# Shaping a minibinder against UPF0386 protein RSKD131_0371

The target is UPF0386 protein RSKD131_0371 from Cereibacter sphaeroides, or possibly one domain of it: MNISRNEQRALHVLALGGRILHERDDRRKITAVTCVTREGMILSDFALETFLRLRRKRLIESRSGSPYCISKRGRLSVRAQLDNQGA

The starting binder has 63 residues: MSAKELAEKFFDDFKKRYPDKDANALNLYHILKGEIKAFSIIYLDGGLEKSENYTIEKARELQ

Predicted complex (target, then binder):
Amino acid sequence: MNISRNEQRALHVLALGGRILHERDDRRKITAVTCVTREGMILSDFALETFLRLRRKRLIESRSGSPYCISKRGRLSVRAQLDNQGA
Amino acid sequence: MSAKELAEKFFDDFKKRYPDKDANALNLYHILKGEIKAFSIIYLDGGLEKSENYTIEKARELQ
């Protein structure tokens, strides 16, 4: 699976215990996201588009509206970076 | 030197010092209001993704 640089940057944070916080509008659509490190700092240059791609690829997950964390699939994708470069 | 410029300098210096590690991303981290307080240089070592991590305070000390 190909992972963009921006997706990799976010997955790196999540693999180290970070989370993606989200806000919804009145129609329950996610309109804003913030990628937070385990220490409580904010990853710069994290776009909603990158979040949507991560979710579509099932590399991140949420239970019952909780902040998003890295999925098992996401952890495997980060560990397989060499295989992606070789393909 | 701004925090962003300092992080970019460390990233460029790391790429020169370790060209075979494929340093391929620089994560900048801030607190509220966008003040950068830390950064990570993301690279490959033996096919595994690793990072070298700094606070801006530490980076200024090492300059």

The site combines a helical surface, including target R5, Q8, R9, H12 and V13, with a strand edge running from target M41 toward S44. The binder's first strand pairs with that edge and reaches the helical surface, while its second and third strands meet target H12.

All effects on binding are estimated from modeled structures, and none has been tested experimentally. Each step makes one replacement in the baseline, the best binder so far.

## The first strand at target R9

Step 1 is N27E, and predicted affinity goes down. Binder N27 hydrogen-bonds to the backbone and side chain of target R9 and rests against target L43. Glutamate might seem a natural partner for arginine, but the variant cannot be placed reliably on the target. N27 stays.

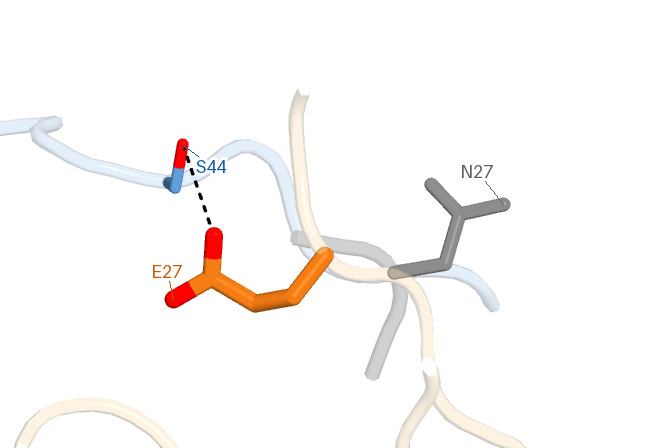
N27E near target S44, with the old binder overlaid on the new pose, the old side chain gray, the new one orange and the target blue. In every panel, a dashed line is a polar contact in that particular model; the discussion ignores those that don't recur across predictions.

If you make N27D instead, in step 2, predicted binding also falls, again with an uncertain pose. Aspartate preserves asparagine's size but lacks its amide hydrogens. Both results suggest that donating a hydrogen bond to the target backbone matters more here than complementary charge.

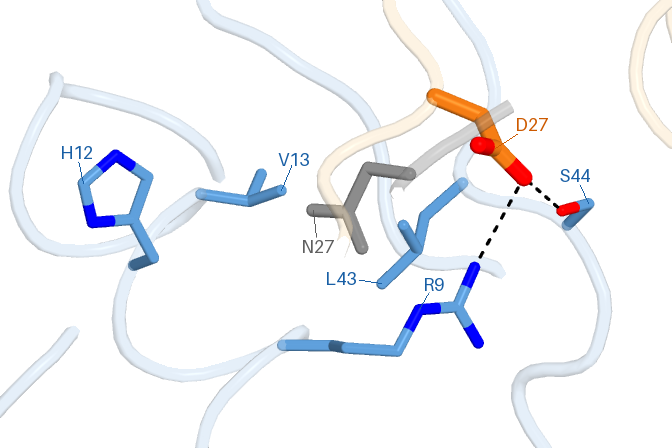
N27D among target R9, H12, V13, L43 and S44.

## The rim of the interface

In step 3, the L44K variant is predicted to bind the target better. Neither side chain keeps a steady target contact from this second-strand position, so contacts do not explain the gain. Lysine may simply suit a solvent-facing site better. The replacement enters the baseline.

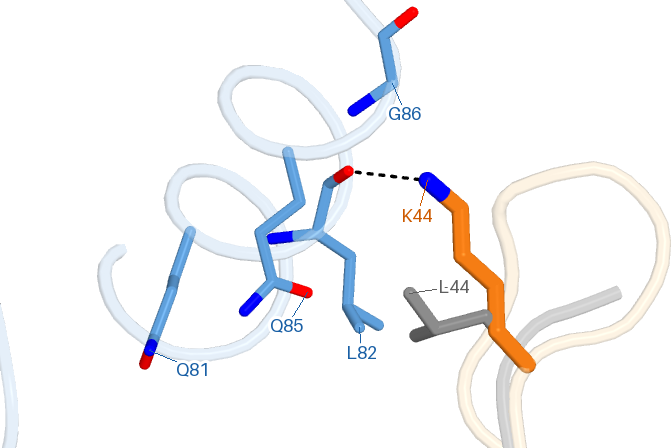
L44K beside target Q81, L82, Q85 and G86.

Step 4 makes L32K, and the binder's modeled hold is much stronger. The loop leucine only grazes target I42, and lysine has no lasting partner. The benefit may come from removing a poorly buried hydrophobic group. K32 is carried forward.

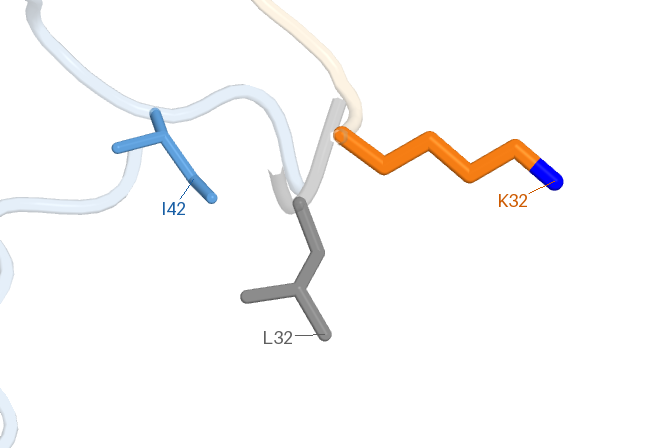
L32K near target I42.

Step 5 compares L48E with the baseline, and the computed outcome is strongly positive for binding. Leucine, on the third strand, brushes target L82, whereas glutamate makes no persistent contact. No new interaction accounts for the gain, though a more polar surface is again a plausible cause. E48 joins the baseline.

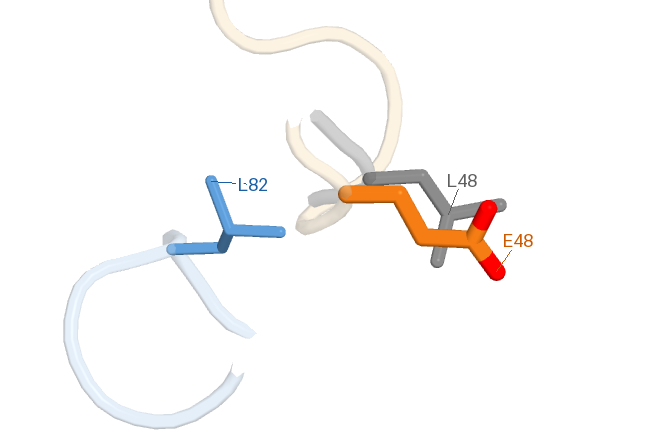
L48E near target L82.

In step 6, predicted affinity for the G47K variant stays about the same. This loop position trades a glancing contact with target D83 for others with target A80 and Q81. Binder E49 gains packing and a backbone hydrogen bond with target Q81 but loses packing against target H12. These shifts may cancel, and G47 remains.

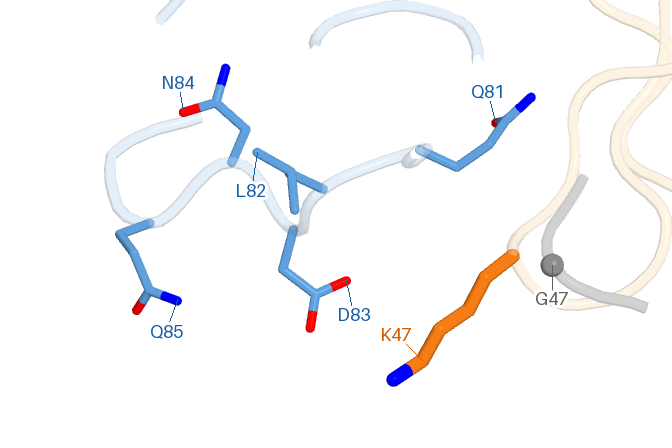
G47K alongside target Q81 through Q85.

## The helical face

If you make A25E, in step 7, predicted binding drops sharply. Binder A25 nestles against target R5 and R9, and the glutamate variant has no dependable pose. The space probably cannot accommodate a long, charged side chain, despite the neighboring arginines. Alanine is retained.

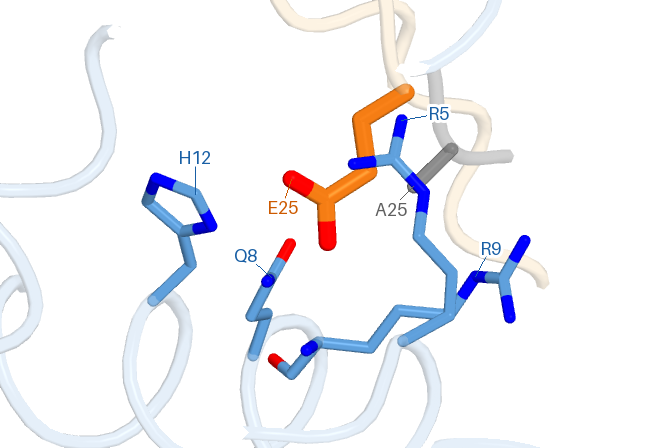
A25E with target R5, Q8, R9 and H12.

The K44F variant of step 8 is expected to bind worse. In the current baseline, binder K44 lies against target L82. Phenylalanine extends that contact to target Q81, while binder A25 loses its packing against target R9. Lysine stays, and its advantage over both leucine and phenylalanine suggests a preference for polarity here.

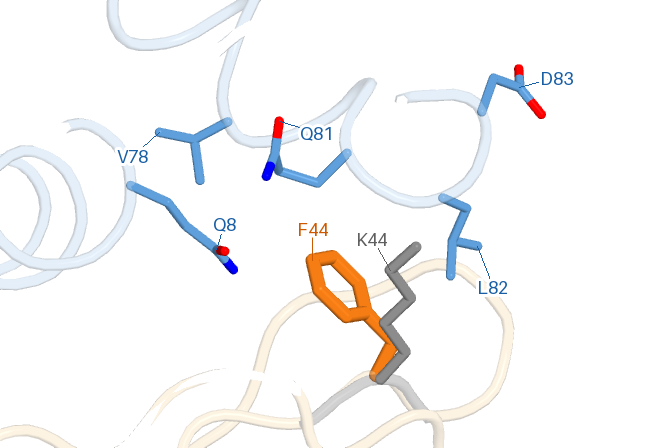
K44F with target Q8, V78, Q81, L82 and D83.

With E49I, in step 9, the binder's predicted hold is weaker. Glutamate hydrogen-bonds to target Q8 and H12 and sits against target H12 and V78. Isoleucine gives up those bonds and contacts target V78, R79 and L82. The added packing apparently fails to repay the lost polar interactions, so E49 is kept.

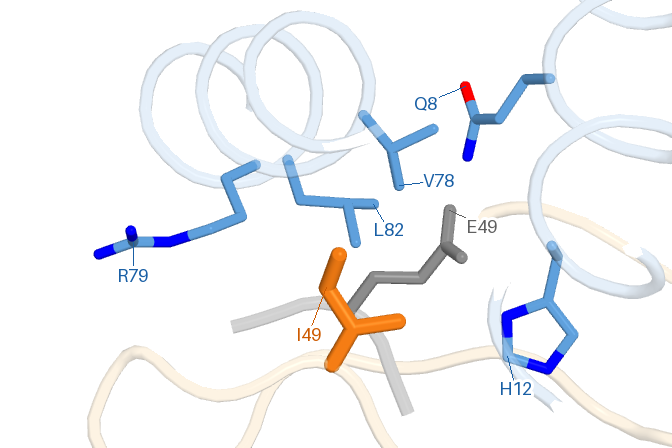
E49I among target Q8, H12, V78, R79 and L82.

Step 10 sets S51L against the baseline, with a negative computed outcome for binding. Serine scarcely reaches target H12, whereas leucine presses against it. Binder A25 again loses contact with target R9, so the extra bulk may shift how the binder sits. S51 remains.

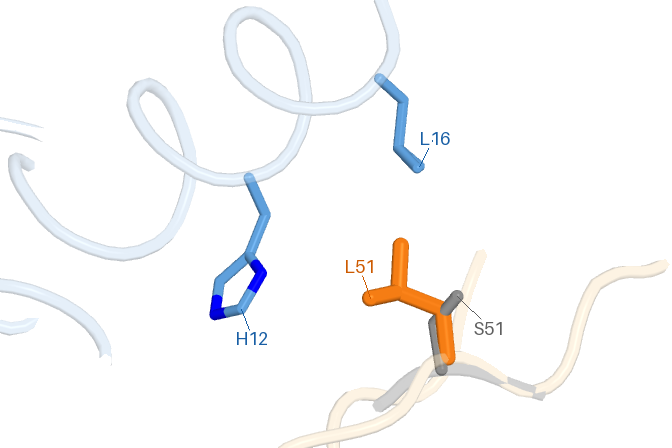
S51L beside target H12 and L16.

## The strand edge and its surroundings

In step 11, predicted affinity for the H30Y variant is essentially unchanged. Tyrosine preserves the backbone pairing with target I42 and the packing against target I42 and S44, but loses histidine's side-chain hydrogen bonds to them. Binder N24 also loses its bonds to target R5 and Q8. New contacts between binder K44 and target Q85 may compensate. The baseline keeps H30.

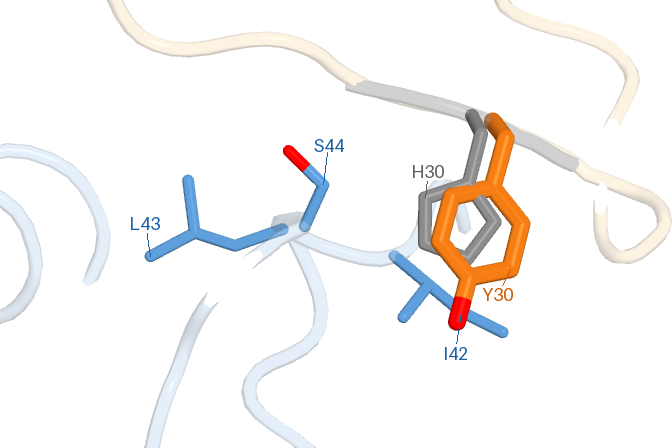
H30Y along target I42, L43 and S44.

If you make G46S, in step 12, modeled binding goes down. The loop glycine lightly touches target D83, while serine finds no steady partner. Binder N24 loses its bond to target Q8, and binder A25 its contact with target R9. The loop may need a backbone shape that glycine adopts more easily, and G46 stays.

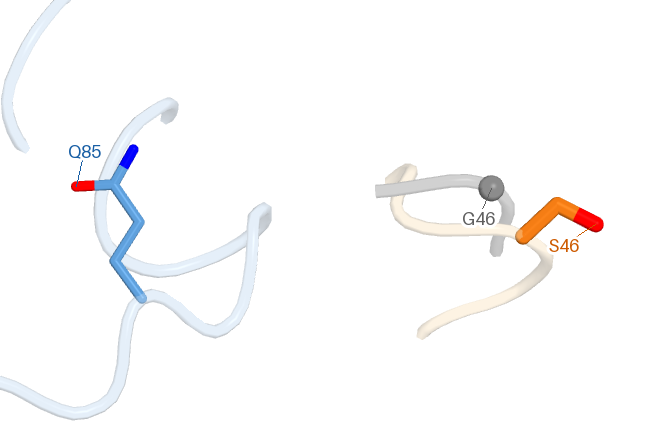
G46S near target Q85.

The H30R variant of step 13 is predicted to bind worse. Arginine keeps the backbone pairing and packing with target I42, but loses histidine's side-chain hydrogen bonds and its packing against target S44. Since tyrosine retains that packing and is tolerated, a flat ring may be what suits this position. H30 is retained.

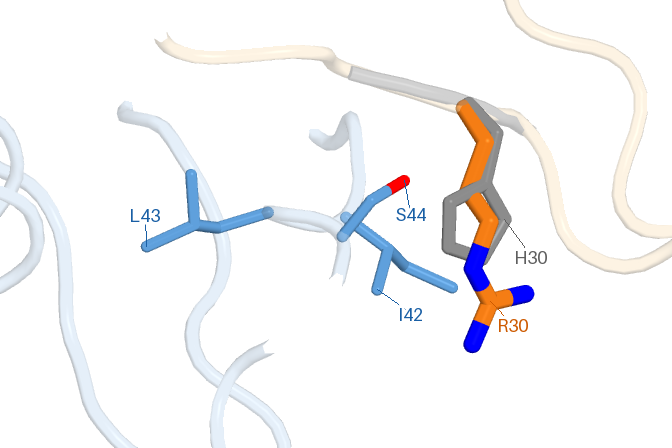
H30R along target I42, L43 and S44.

Step 14 makes I31N, and the computed hold is slightly stronger. Both side chains merely skim target M41 and I42 from a binder loop, so the contacts offer no explanation. The small gain is consistent with a preference for polar residues where little is buried. N31 enters the baseline.

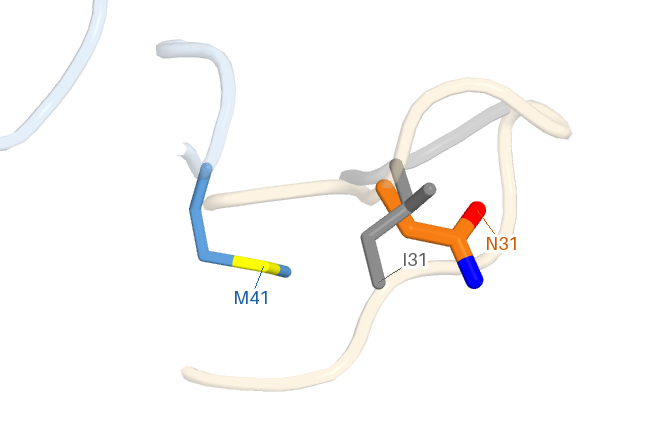
I31N near target M41.

Step 15 compares K50S with that baseline, and the computed outcome is flat for binding. Neither residue engages the target steadily from this third-strand position. Binder K44 gains a hydrogen bond to the backbone of target V78 without evident benefit, and K50 stays.

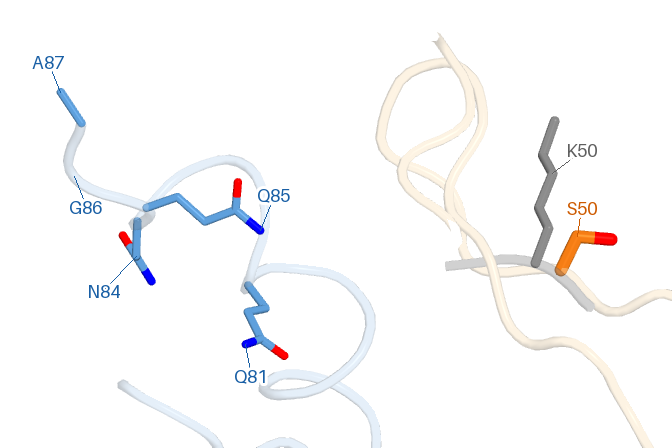
K50S with target Q81, N84, Q85, G86 and A87.

## The interface as a whole

The best design carries I31N, L32K, L44K and L48E. Its interface is modeled with confidence, and it is predicted to bind far better than the starting binder.

Its sequence is: MSAKELAEKFFDDFKKRYPDKDANALNLYHNKKGEIKAFSIIYKDGGEEKSENYTIEKARELQ

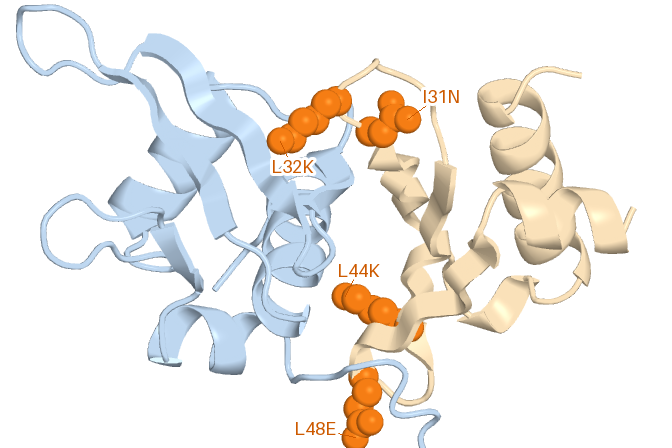
The final complex, with the target pale blue, the binder pale orange and the side chains that differ from the start shown as orange spheres.

The predictions favor a binder whose first strand carries the interface. Binder L28 and H30 pair through their backbones with target S44 and I42, respectively, while the ring of binder Y29 covers target V13, T37, M41 and L43. Binder N24 and L26 hydrogen-bond to the helical surface, binder K37 lies against target M41, and binder I42 meets target H12. Except for H30, these roles rest on modeled contacts alone.

Where alternatives are compared, the models prefer an amide at binder position 27 for target R9, a ring at 30, and a hydrogen-bonding glutamate at 49 for target H12. They also favor small residues at binder positions 25, 46 and 51. The contact between binder A25 and target R9 disappears in several weaker variants, but the best design lacks it too, so it cannot explain those results alone.

At the rim, the predictions favor charged or polar side chains at binder positions 31, 32, 44 and 48. They argue against placing acids at binder positions 25 and 27 merely because target arginines are near, and against adding hydrophobic packing at binder positions 44, 49 and 51.